# Antibody mutations at the interface with an SCP2 domain-containing protein

The target was a bacterial SCP2 domain-containing protein.

Target sequence: MGFFKDAGELKKVLGSFFEELVKMEEIKRPLLKAAMVIKFEYEDPSLSITIDSRGEDVKFYYDSPEPSPDVWMKMSADVAHKFWLGDINLPMAIARRQIVAKGEIPKILKLLPIVRPAYKLYPEHIKKIGLKAFGDN

Starting antibody Fv, numbered sequentially along each chain: VH: EVQLVESGGGLVQPGGSLRLSCAASGFTVSDDAMHWVRQAPGKGLEWVASILLKLGYTSYADSVKGRFTISADTSKNTAYLQMNSLRAEDTAVYYCARISVRDDIDGMDYWGQGTLVTVSS VL: DIQMTQSPSSLSASVGDRVTITCRASQSISNYLAWYQQKPGKAPKLLIYSASSLQSGVPSRFSGSRSGTDFTLTISSLQPEDFATYYCQQDYLPGVDVYTFGQGTKVEIK

All structures and binding outcomes here were computed, with no affinity measurements behind them.

## Light valine 96 to leucine

Light Val96, in CDR-L3, rested against target Arg116. Changing it to leucine left predicted binding about the same. Leucine met the same arginine, so its extra carbon apparently added little, and valine stayed.

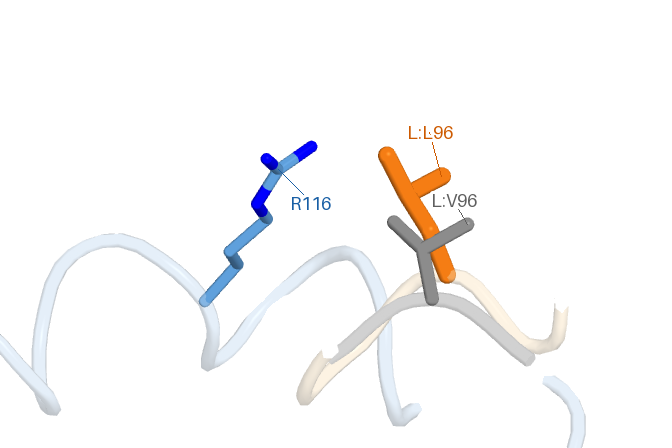
Light valine 96 to leucine beside target Arg116, with the old side chain gray, the new one orange and target residues blue. These views use one predicted model apiece and draw its polar contacts as dashes; only those that persist from model to model count as bonds in the text.

## Heavy aspartate 106 to glutamate and light serine 28 to threonine

Heavy Asp106, in CDR-H3, formed a salt bridge with target Arg96, while light Ser28, in CDR-L1, had no stable contact. The predicted effect of the pair was neutral. Glutamate preserved the charge and the bridge, and threonine only grazed target Asn137. Neither was kept.

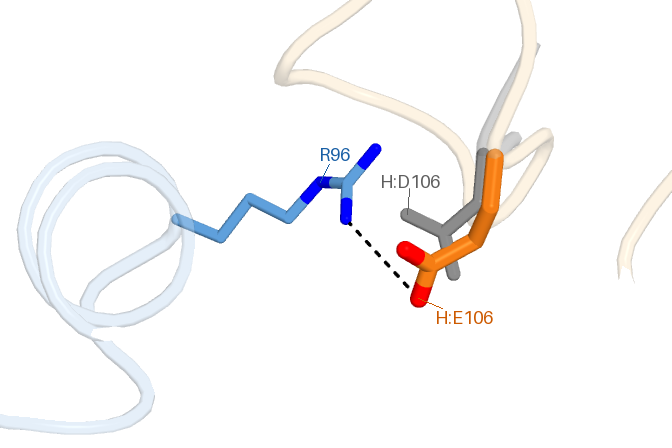
Heavy aspartate 106 to glutamate, with target Arg96.

## Light aspartate 97 to alanine

Light Asp97, in CDR-L3, brushed target Asn89. With alanine there, the modelled interaction was essentially unchanged. Alanine brushed the same residue, suggesting that the carboxylate contributed little in this setting. The starting sequence remained the best design so far.

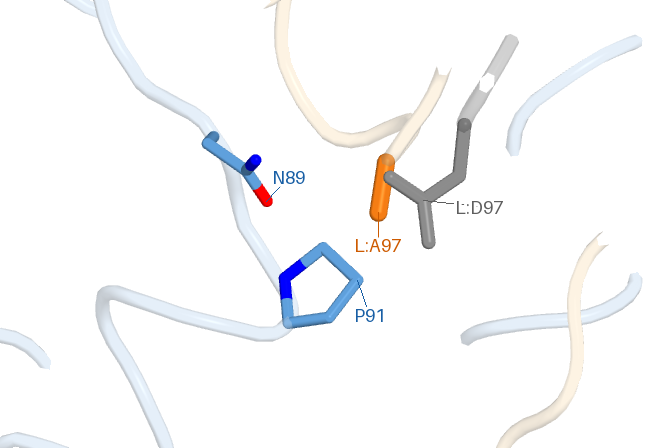
Light aspartate 97 to alanine, with target Asn89 and Pro91.

## Heavy leucine 52 to arginine and heavy tyrosine 57 to phenylalanine

In CDR-H2, heavy Leu52 lay against target Pro91 and Met92, and heavy Tyr57 against target Pro91 and Leu109. This mutant was predicted to impair binding severely and was discarded. It could not be placed reliably on the target. A charged arginine probably suited this nonpolar patch poorly, although the loss of the tyrosine hydroxyl may also have mattered.

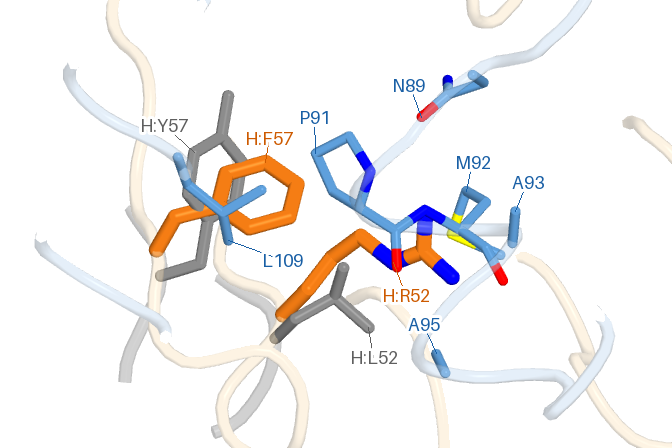
Heavy leucine 52 to arginine and tyrosine 57 to phenylalanine, laid onto the earlier design's pose near target Pro91, Met92 and Leu109.

## Heavy leucine 52 to aspartate and light aspartate 97 to serine

Heavy Leu52 covered target Pro91 and Met92, whereas light Asp97 merely skimmed target Asn89. The pair was computed to be highly unfavorable and was rejected. Again, no dependable pose emerged. Since light position 97 had tolerated alanine, the likelier cause was a charge at heavy position 52, though neither mutation was tested alone.

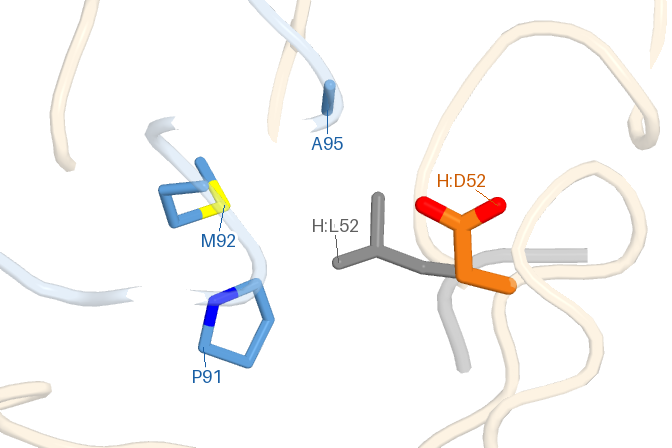
Heavy leucine 52 to aspartate, with target Pro91, Met92 and Ala95.

## Light proline 94 to lysine

Light Pro94, in CDR-L3, sat against target Gly86 and Tyr119. Lysine was predicted to improve binding, and this mutant became the best design so far. It kept both contacts, while heavy Leu55 reached target Leu109 and light Ser30 lost its hydrogen bond to target Asp87. These shifts did not clearly explain the gain. Lysine's hydrocarbon stem may have replaced the proline ring while allowing the loop more freedom.

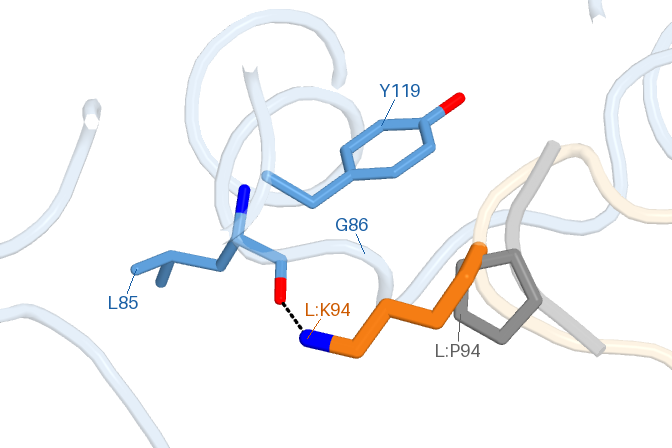
Light proline 94 to lysine, with target Leu85, Gly86 and Tyr119.

## Heavy aspartate 104 to glutamine and light serine 28 to tyrosine

In the Lys94 design, heavy Asp104 only grazed target Arg96, and light Ser28 only grazed target Asp136. The mutations made no appreciable difference to predicted binding. Glutamine stayed at the fringe of target Arg96, and tyrosine just reached target Asp87. Both positions seemed too loosely engaged to matter much, and neither mutation was retained.

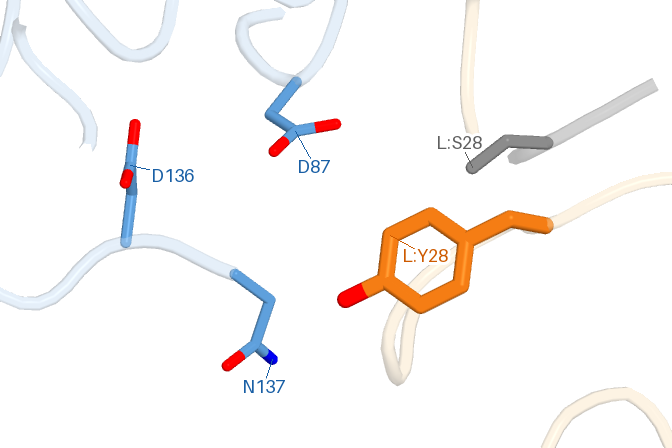
Light serine 28 to tyrosine, with target Asp87, Asp136 and Asn137.

## Light isoleucine 29 to tyrosine and light glycine 95 to alanine

Light Ile29 made no lasting contact, and light Gly95 lightly touched target Leu112, Pro113 and Tyr119. The computed effect was negligible. Tyrosine brushed target Leu85 and Asp87, and alanine's methyl group settled against target Phe83 and Leu112. The added nonpolar contact brought no evident net benefit, so the pair was dropped.

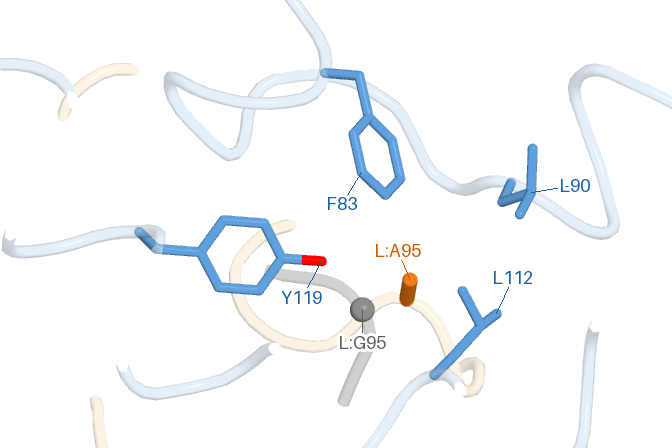
Light glycine 95 to alanine, with target Phe83, Leu90, Leu112 and Tyr119.

## Light tyrosine 92 to asparagine and light aspartate 97 to alanine

By this stage, light Tyr92 touched target Asn89 only faintly, and light Asp97 had no persistent partner. Together, the mutations were predicted to boost binding, and both joined Lys94 in the best design so far.

Light Asn92 made no stable contact, but light Ala97 rested on target Pro91, a surface suited to a methyl group. Light Asp91 and Tyr99 engaged target Asn89, and light Gly95 formed a backbone hydrogen bond with target Ile88, while light Tyr32 let go of target Asp87. The smaller side chains may have let CDR-L3 settle closer. Alanine alone had been neutral in the starting design, so neither mutation could take sole credit.

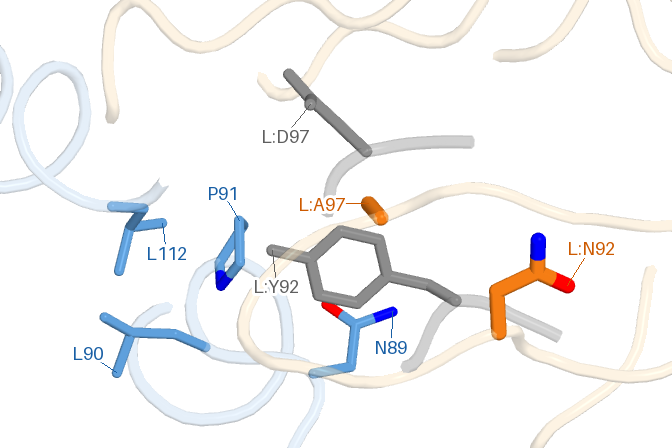
Light tyrosine 92 to asparagine and aspartate 97 to alanine, with target Asn89, Leu90, Pro91 and Leu112.

## Heavy tyrosine 57 to valine and light serine 30 to threonine

Heavy Tyr57 spanned target Pro91 and Leu109, and light Ser30 skimmed target Asp87. The modelled interaction got much weaker, and the mutant was set aside. Threonine leaned on target Asp87, but valine lost target Pro91 and scarcely reached Leu109. Light Lys94 also lost the backbone hydrogen bonds it had been making to target Gly86 and Tyr119. Valine was probably too short to replace the ring, though the threonine's share was unresolved.

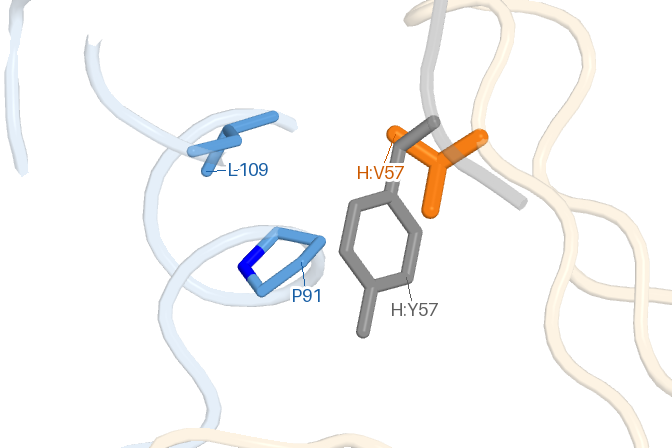
Heavy tyrosine 57 to valine, with target Pro91 and Leu109.

## Light tyrosine 99 to asparagine

Light Tyr99, in CDR-L3, was hydrogen-bonded to target Asn89. Asparagine was predicted to diminish binding, so tyrosine stayed. The new residue found no steady partner, and light Asp91 also lost its hold on target Asn89. Although asparagine can form hydrogen bonds, it presumably lacked the reach needed here.

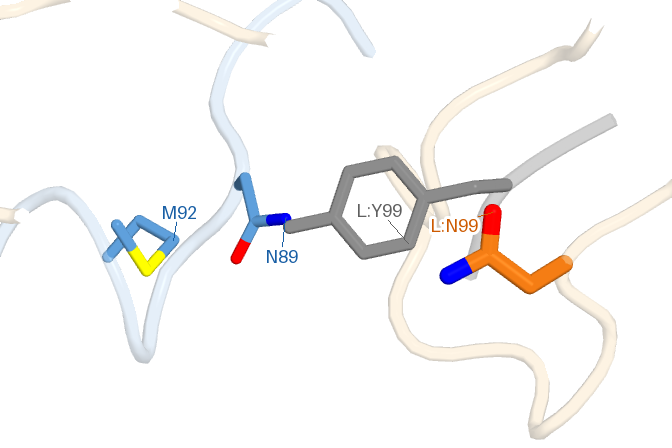
Light tyrosine 99 to asparagine, with target Asn89 and Met92.

## Light serine 28 to threonine and light valine 96 to isoleucine

Light Ser28 lay clear of the target, while light Val96 now nestled against target Leu112. The predicted effect was negative, and neither mutation was adopted. Threonine remained out of contact, isoleucine met target Arg116 instead of Leu112, and light Lys94 parted from target Gly86. Extra bulk may have displaced the loop. Leucine had been tolerated at this position, but before CDR-L3 was altered.

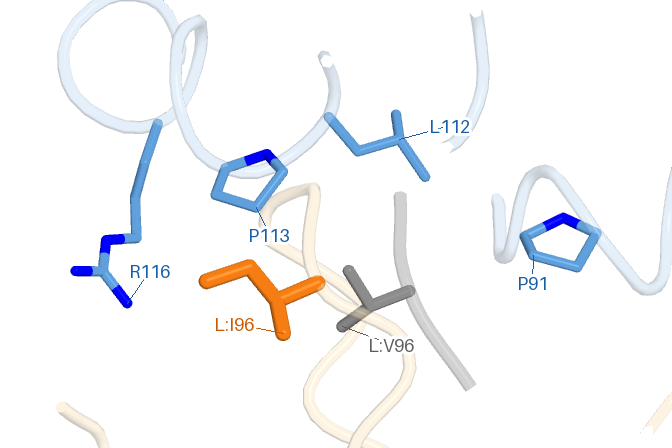
Light valine 96 to isoleucine, with target Pro91, Leu112, Pro113 and Arg116.

## Light leucine 93 to aspartate

Light Leu93 lay along target Asp87, Ile88 and Asn89. Aspartate was computed to be strongly unfavorable and was not kept. It formed a salt bridge and a backbone hydrogen bond with target Arg116, while light Asp91 lost target Asn89 and light Lys94 lost its bond to target Gly86. The attraction to arginine seemingly drew CDR-L3 out of position.

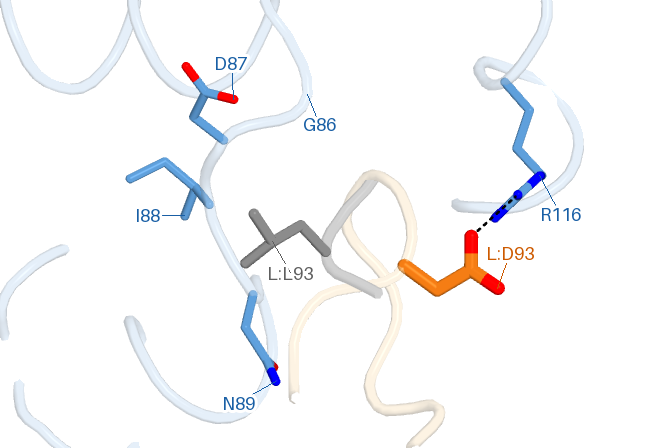
Light leucine 93 to aspartate, with target Gly86, Asp87, Ile88, Asn89 and Arg116.

## Light lysine 94 to glutamate

Light Lys94 rested against target Gly86 and Tyr119 and hydrogen-bonded to both through its backbone. Reversing the charge was predicted to impair binding greatly, so lysine stayed. Glutamate traded those contacts for a salt bridge with target Arg116, and light Leu93 slipped off target Ile88 and Asn89. Glutamate has the same backbone as lysine, so its negative side chain probably caused the shift.

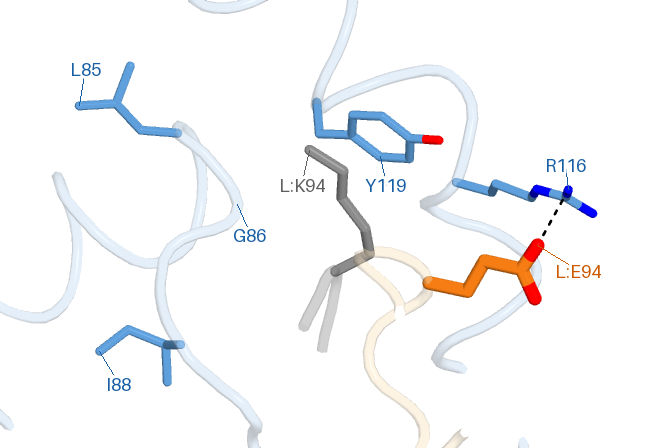
Light lysine 94 to glutamate, with target Leu85, Gly86, Ile88, Arg116 and Tyr119.

## The overall best design

The best design carried light tyrosine 92 to asparagine, proline 94 to lysine and aspartate 97 to alanine. It was predicted to bind far better than the starting antibody, with a confidently modelled interface.

Final sequence: VH: EVQLVESGGGLVQPGGSLRLSCAASGFTVSDDAMHWVRQAPGKGLEWVASILLKLGYTSYADSVKGRFTISADTSKNTAYLQMNSLRAEDTAVYYCARISVRDDIDGMDYWGQGTLVTVSS VL: DIQMTQSPSSLSASVGDRVTITCRASQSISNYLAWYQQKPGKAPKLLIYSASSLQSGVPSRFSGSRSGTDFTLTISSLQPEDFATYYCQQDNLKGVAVYTFGQGTKVEIK

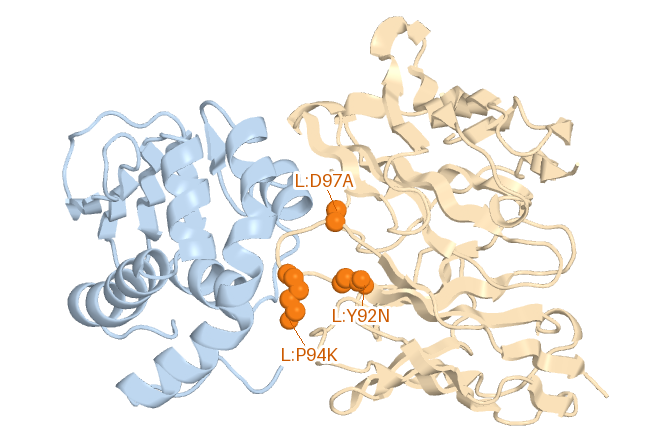
The final complex, with the target pale blue, the antibody pale orange and the side chains that differ from the start as orange spheres.

## What the predictions favored against this target

On the heavy chain, the predictions favored large nonpolar or aromatic side chains, Leu52, Leu55 and Tyr57, over the target patch of Pro91, Met92, Ile94 and Leu109. Target Arg96 was held by heavy Asp104 and Asp106 and by the CDR-H3 backbone, although a mutant with glutamine at 104 was tolerated.

On the light chain, they favored CDR-L3 lying close along target Gly86 to Pro91. This fit involved nonpolar Leu93, Lys94 against target Gly86 and Tyr119, compact Val96 and Ala97 alongside Asn92, and Asp91 and Tyr99 hydrogen-bonding to target Asn89.

The predictions disfavored mutants with a charge at heavy position 52, a short side chain at heavy 57 or light 99, or an acid at light 93 or 94. In the models, a new salt bridge to target Arg116 did not repay the loss of the loop's close fit.